# Side-chain replacements in a nanobody against ribosomal-protein-alanine N-acetyltransferase

The target was ribosomal-protein-alanine N-acetyltransferase from Bacillota, possibly a single domain of it.

Target sequence: MRKSENSKLTQIICNACGRELKVEKEIIREGYFTADVRFGYFSRKDGMRHAFDLCEDCYDSWIGRFVIPVEEVPETELL

Starting nanobody (VHH), numbered sequentially along the chain: QVQLQESGGGLVQAGGSLRLSCAASGSISSSALMTWYRQAPGKQREWVATMSSKGRTHYASSVEGRFTLSRDNAKNTVYLQMNSLKPEDTAVYYCNLHDIFSSYWGQGTQVTVSS

The predicted pose of the binder on its target:
């Protein structure tokens, strides 16, 4: 969940645990996950947008329960 | 099943200290977080402090510098040391063990700070 003042990010809160994430000079200063999903014609949520934020600890707890692990690849400077 | 038990609440004068304990028993996920929340009468529950599964700590700005988390892994217990207490800290304090899939709550412990 995000709050802004004068179009400047002031606060980000983990939707799962309510913890405030560190924000300095409009920049989030820790690891986090953001979802922003627009549902399409075939969804029961067609025309809706869902958005939420997670702290990194909540994200890790989520993906740690996946039956198929997330793909983990190092970022490269090629491409 | 997970069971949580808070203890250590009570009445204290402003400027005093208390240490809260949250003891967990049962099957605990290795990725679970231990979080303290508080609720004053007529107010919504607010986040106070979080201990990550790896021991990293985070604090609400209203308590940072005054409250300190610690843990005893052998006892599955997290402690909240509350120093320099203010009347505004008066609330029922709840511990919570959670991950995305599950959330377990203690019954709460009352903290009352008199002026």
């Amino acid at each position: 969940m995000r709050k802004s003042e004068n179009s400047k990010l002031t606060q980000i809160i983990c939707n799962a645990c309510g913890r405030e994430l560190k924000v300095e000079k409009e920049i989030i200063r820790e690891g986090y996950f953001t979802a922003d999903v627009r549902f399409g014609y075939f969804s029961r949520k067609d025309g809706m947008r869902h958005a939420f934020d997670l702290c990194e600890d909540c994200y890790d707890s989520w993906i740690g329960r996946f039956v198929i692990p997330v793909e983990e690849v190092p970022e490269t400077e090629l491409l | 099943q997970v069971q949580l038990q808070e203890s250590g609440g009570g009445l204290v004068q402003a400027g005093g200290s208390l240490r809260l304990s949250c003891a967990a028993s049962g099957s605990i996920s290795s990725s679970a977080l231990m979080t303290w929340y508080r609720q004053a009468p007529g107010k919504q529950r607010e986040w106070v402090a979080t201990m990550s599964s790896k021991g990293r700590t985070h604090y609400a700005s209203s308590v940072e510098g005054r409250f300190t988390l610690s843990r005893d892994n052998a006892k599955n217990t997290v402690y909240l040391q509350m120093n320099s207490l203010k009347p505004e800290d008066t609330a029922v304090y709840y511990c919570n063990l959670h991950d995305i899939f599950s959330s377990y709550w203690g019954q709460g412990t009352q903290v009352t700070v008199s002026s």

Every structure and binding outcome described here was predicted by computer, and none was measured.

Round 1. F101E, in the nanobody's CDR3, gave weaker predicted binding than the starting design. The ring of Phe101 had rested against Trp62 and Arg65 in a helix of the target, whereas the glutamate variant could not be placed with confidence. A carboxylate might seem a natural partner for arginine, but the ring's broad nonpolar surface probably mattered more here. The starting design remained the current lead.

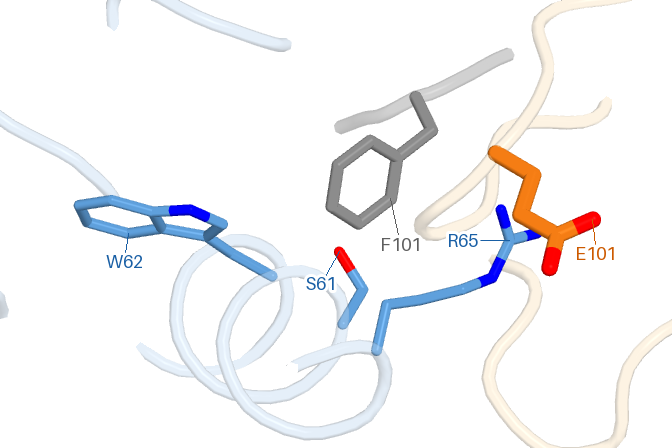
F101E is overlaid on the earlier design's pose near target Ser61, Trp62 and Arg65, with the old side chain in gray, the new one in orange and target residues in blue. Only one of the repeated predictions is pictured each time, with dashes for its possible hydrogen bonds; the text goes by what most predictions agree on, which may be fewer bonds.

Round 2. With F101Y, predicted binding was stronger. Tyrosine kept the ring contacts with target Trp62 and Arg65 and added a hydrogen bond to the backbone of Trp62, although binder Ser31 lost touch with target Ser61. Tyrosine is phenylalanine with a hydroxyl, so it can offer a polar interaction without giving up aromatic surface, a likely reason for the gain. This variant became the current lead.

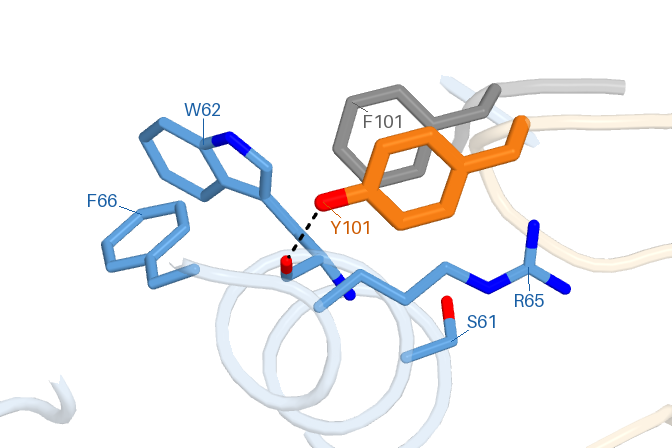
F101Y is shown with target Ser61, Trp62, Arg65 and Phe66.

Round 3. The pair L33D + H58E was far inferior to the current lead by the score. In CDR1, Leu33 had lain against target Asp57, and in CDR2, His58 had both touched and hydrogen-bonded to target Arg19. No reliable binding pose emerged for the variant. An aspartate beside Asp57 could cause repulsion, and glutamate may have been a poor substitute for the histidine ring, but the harm could not be assigned to either replacement alone. Both were discarded.

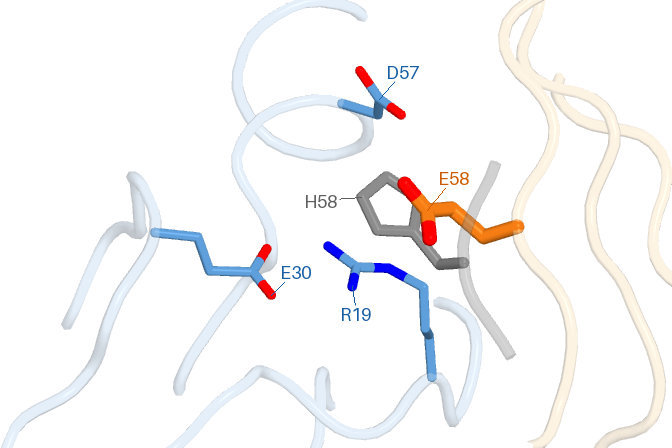
H58E, one replacement of the pair, is shown with target Arg19, Glu30 and Asp57.

Round 4. S29G left predicted binding essentially unchanged. Ser29 in CDR1 had only grazed target Arg65, and glycine made no consistent contact, so little was at stake in removing this side chain. A salt bridge between binder Arg56 and target Asp57, present in the current lead, also disappeared without evident cost. The current lead kept Ser29.

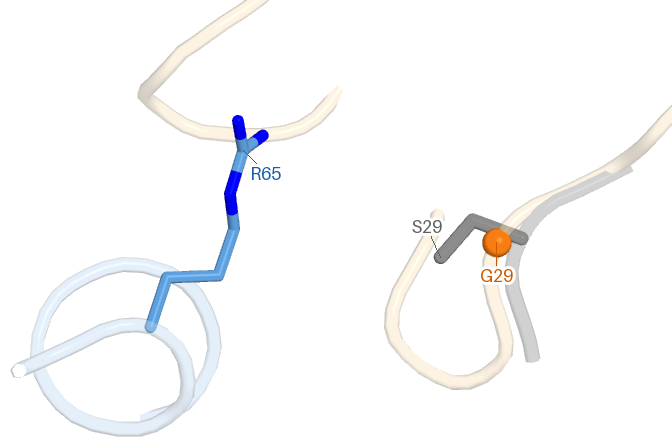
S29G is shown with target Arg65.

Round 5. Predicted binding became much weaker with D99Q. Asp99 in CDR3 had formed a salt bridge with target Arg65, and without it the model found no convincing arrangement of the complex. Glutamine can form hydrogen bonds, but it is longer and uncharged, which suggested that polarity alone could not stand in for this ion pair. Asp99 was retained.

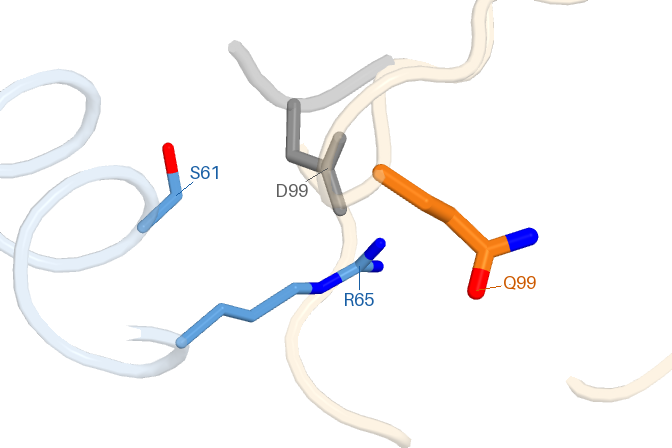
D99Q is overlaid on the earlier design's pose beside target Ser61 and Arg65.

Round 6. R56H scored about level with the current lead. Arg56 in CDR2 had made a salt bridge to target Asp57, while histidine had no lasting contact with the target, and binder Ser31 returned to target Ser61. As in round 4, the bridge appeared dispensable. Set beside round 5, this showed how much two salt bridges in one modelled interface can differ in importance. The replacement was not carried forward.

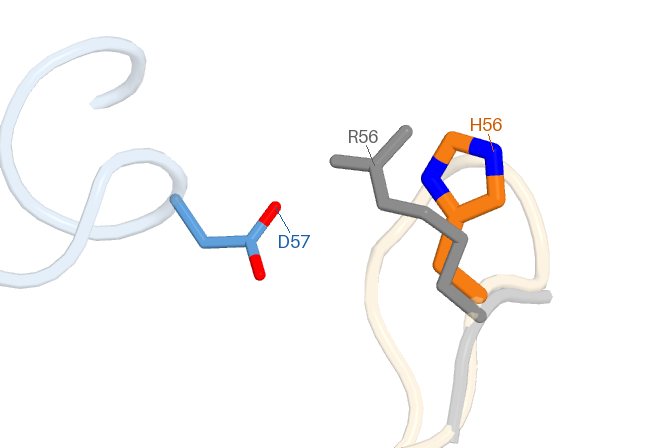
R56H is shown with target Asp57.

Round 7. I100D made the design far inferior by the score. Ile100 in CDR3 had nestled against target Leu54 and Trp62 while its backbone hydrogen-bonded to target Ser61. The aspartate variant had no dependable pose. A carboxylate on that nonpolar patch would have to shed water with little in return, which plausibly explained the loss. Ile100 stayed in the current lead.

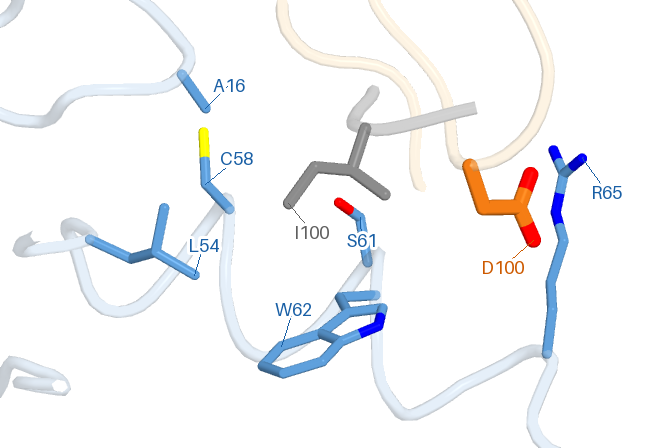
I100D is overlaid on the earlier design's pose among target Ala16, Leu54, Cys58, Ser61, Trp62 and Arg65.

Round 8. For Y101W, predicted binding was about the same as for the current lead. Tryptophan preserved tyrosine's contacts with target Trp62 and Arg65 and the hydrogen bond to the Trp62 backbone. It also reached target Phe66 and bonded to the backbone of target Ser61, which binder Asp99 now touched as well. The site evidently had room for a larger aromatic group, but the contacts did not explain why nothing was gained. Tyr101 was kept.

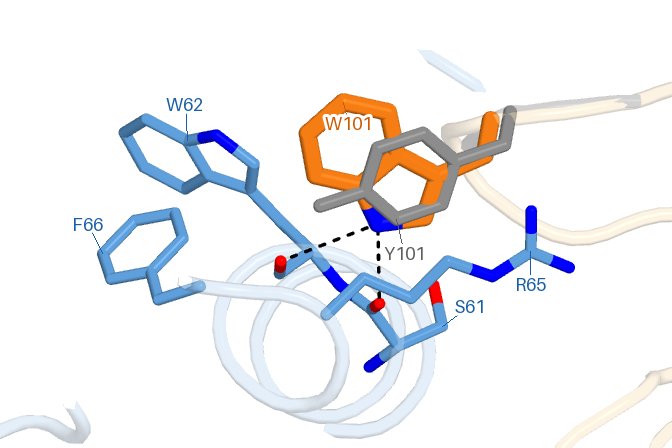
Y101W is shown with target Ser61, Trp62, Arg65 and Phe66.

Round 9. L33M proved superior by the score. Leucine had touched target Asp57, and methionine held that contact while extending to the neighboring Cys58. Binder Ser31 also regained its contact with target Ser61. An unbranched, flexible side chain may have followed the surface of this helix more closely while remaining nonpolar. The design carrying Met33 and Tyr101 became the current lead.

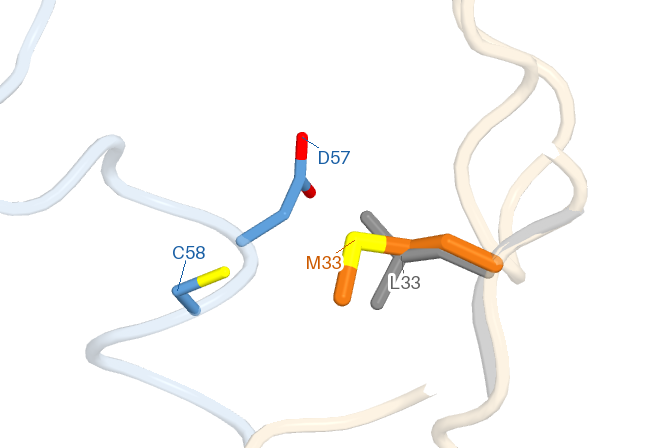
L33M is shown with target Asp57 and Cys58.

Round 10. S31E made no appreciable difference to predicted binding. Serine and glutamate at this CDR1 position both leaned on target Ser61, and the new charge found no salt-bridge partner. Tolerance of so different a side chain suggested a position at the rim of the interface, where a carboxylate could stay in water. The current lead retained Ser31.

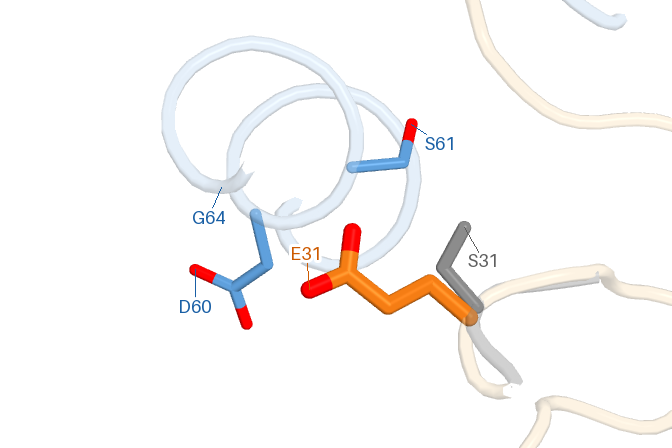
S31E is shown with target Asp60, Ser61 and Gly64.

Round 11. After S52H, predicted binding was much weaker. In the current lead, Ser52 of CDR2 only brushed target Asp57. Histidine made fuller contact with it, but elsewhere binder His98 lost its contact with target Cys17. The contacts alone did not account for so large a drop, though the bulkier ring may have pushed the binder out of its preferred position. Ser52 was left in place.

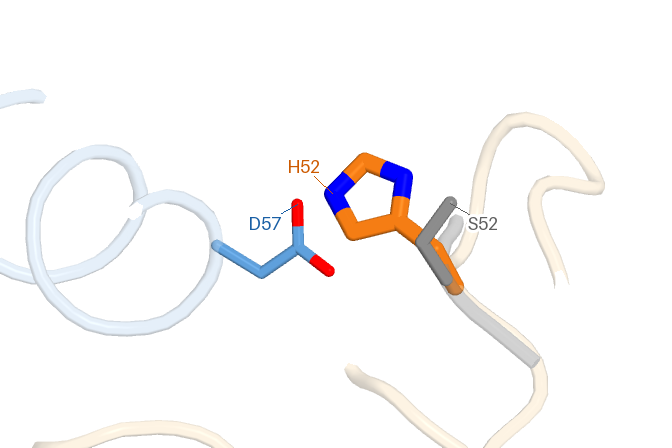
S52H is shown with target Asp57.

Round 12. D99H ranked as far inferior by the score. The aspartate that had paired with target Arg65 gave way to a ring with no negative charge, and the variant could not be positioned reliably. Together with the glutamine of round 5, this pointed to the carboxylate as the feature that mattered, although the short reach of aspartate may also have counted. Asp99 again stayed.

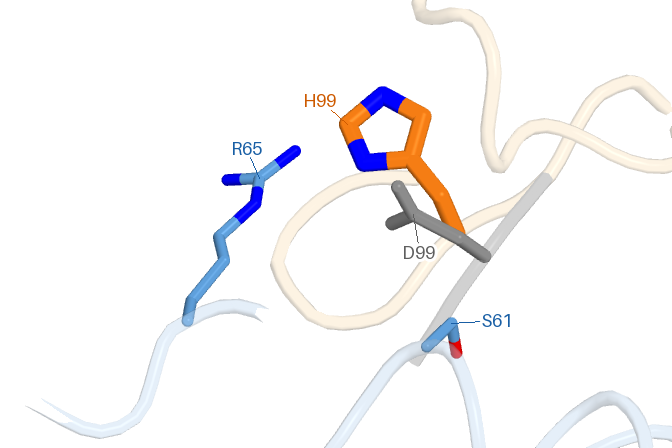
D99H is overlaid on the earlier design's pose beside target Ser61 and Arg65.

Round 13. Y101G led to weaker predicted binding. Tyrosine's contacts with target Trp62, including the hydrogen bond, vanished, and glycine came only just within reach of Arg65. The effect spread along CDR3, as binder His98 parted from target Cys17 and binder Ile100 from target Ala16 and Leu54. The ring therefore seemed to help seat its neighbors, and glycine's flexibility may have loosened the loop further. The replacement was dropped.

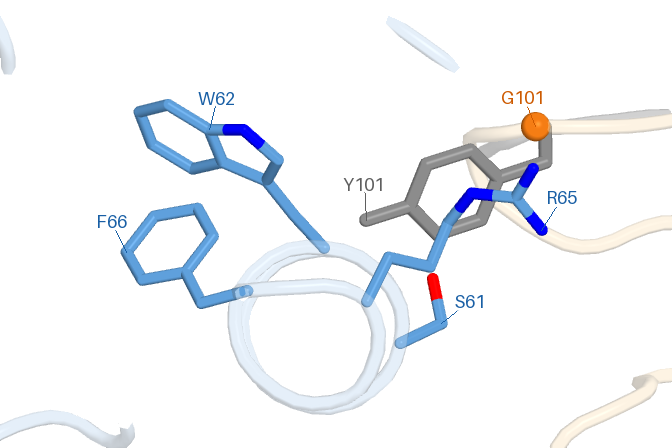
Y101G is shown with target Ser61, Trp62, Arg65 and Phe66.

Round 14. Together, S29W + I100F gave stronger predicted binding. Ser29 had skimmed target Arg65, and Trp29 had no persistent contact. Phe100 kept isoleucine's contacts with target Ala16, Leu54 and Trp62 and the backbone hydrogen bond to target Ser61, and it now pressed against that serine too. Binder Tyr101 also reached target Ser61, while the binder's own Ser61, in the framework, gained a backbone hydrogen bond to target Glu20. In exchange, binder Ser31, Met33 and His98 lost touch with target Ser61, Cys58 and Cys17, respectively. A larger ring might cover the nonpolar patch better, but neither replacement was tested alone, so the gain belonged to the pair. Both passed into the current lead.

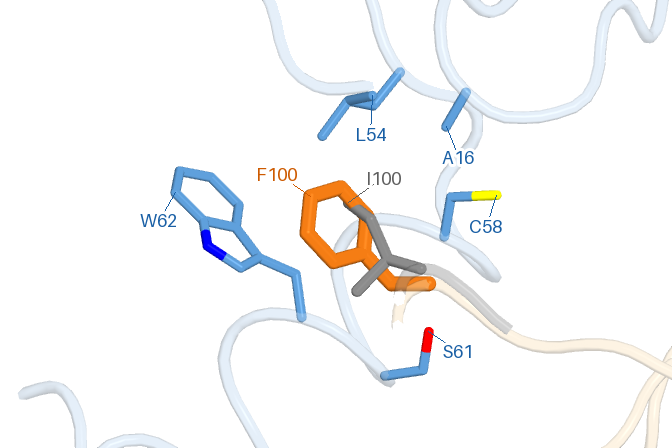
I100F, one replacement of the pair, is shown with target Ala16, Leu54, Cys58, Ser61 and Trp62.

Round 15. Much weaker predicted binding followed M33K. Met33 had rested on target Asp57, but the lysine variant yielded no trustworthy pose, despite the prospect of pairing opposite charges. Leucine and methionine had both been accommodated here, while lysine and the aspartate-containing pair of round 3 had not. The position may be too enclosed for a charged group, even with an acidic neighbor. Met33 was retained.

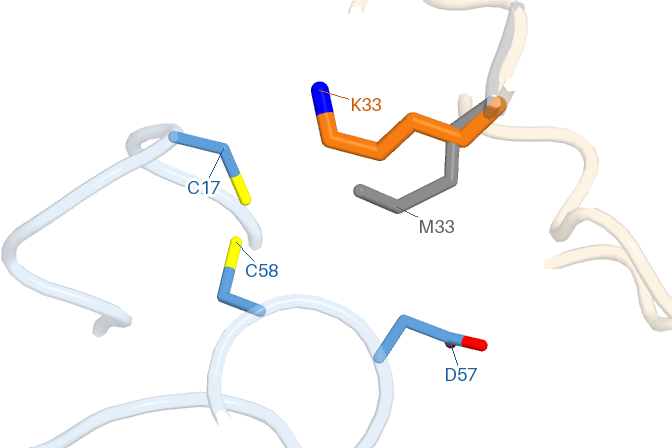
M33K is overlaid on the earlier design's pose near target Cys17, Asp57 and Cys58.

Round 16. Y101M was inferior to the current lead by the score. Tyrosine had lain against target Ser61, Trp62 and Arg65 and hydrogen-bonded to the Trp62 backbone, whereas methionine touched only Arg65. Nonpolar character alone thus seemed insufficient. Phenylalanine, tyrosine and tryptophan had all engaged both Trp62 and Arg65, suggesting that the site suited a flat ring. The current lead kept Tyr101.

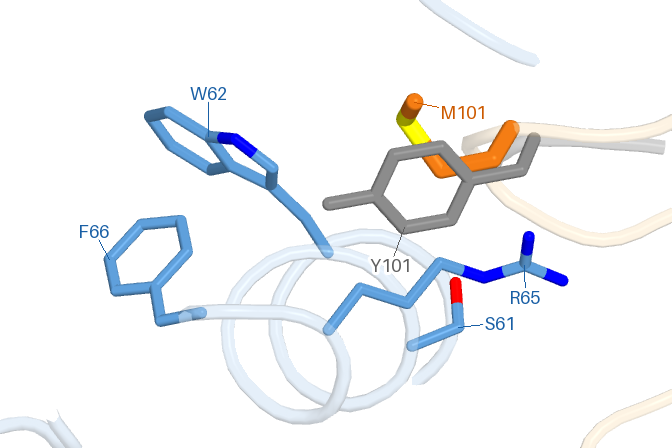
Y101M is shown with target Ser61, Trp62, Arg65 and Phe66.

The best design overall came from round 14 and carried S29W + L33M + I100F + F101Y. Its interface was modelled with confidence, and its predicted binding was much stronger than that of the starting nanobody.

Final sequence: QVQLQESGGGLVQAGGSLRLSCAASGSIWSSAMMTWYRQAPGKQREWVATMSSKGRTHYASSVEGRFTLSRDNAKNTVYLQMNSLKPEDTAVYYCNLHDFYSSYWGQGTQVTVSS

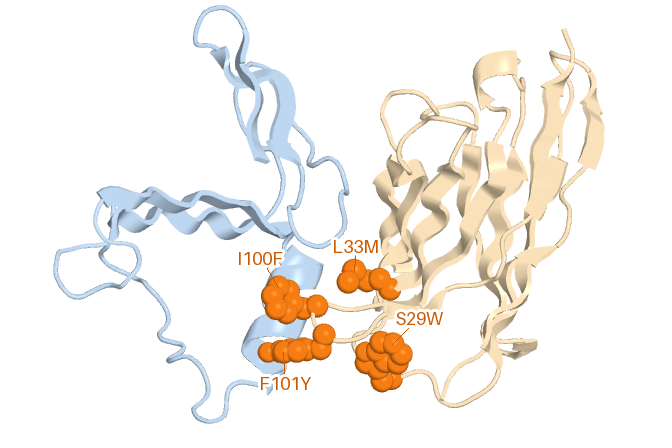
The whole final complex is shown with the target in pale blue, the binder in pale orange and the side chains that differ from the start as orange spheres.

The predictions favored a binder that gripped the target helix around Ser61, Trp62 and Arg65 through three consecutive CDR3 residues. Position 99 called for aspartate, paired with target Arg65. Position 100 suited a bulky nonpolar side chain against target Ala16, Leu54 and Trp62, either isoleucine or the phenylalanine that arrived with Trp29. Position 101 needed an aromatic ring, preferably one able to hydrogen-bond to the target backbone, as tyrosine and tryptophan did. Beside target Asp57, the models preferred methionine at binder position 33 and the small serine at position 52.

A second modelled contact area joined binder Tyr37, Trp47, Thr50, His58 and Ser61 to the target loop from Cys17 to Glu20. Its preferences remained largely untested, since only His58 was replaced, and only within a pair. Binder positions 29, 31 and 56 tolerated the replacements tried. The predictions argued against losing the carboxylate at 99, placing a charge at 33 or an acidic group at 100, enlarging 52 to histidine, or giving up the ring at 101.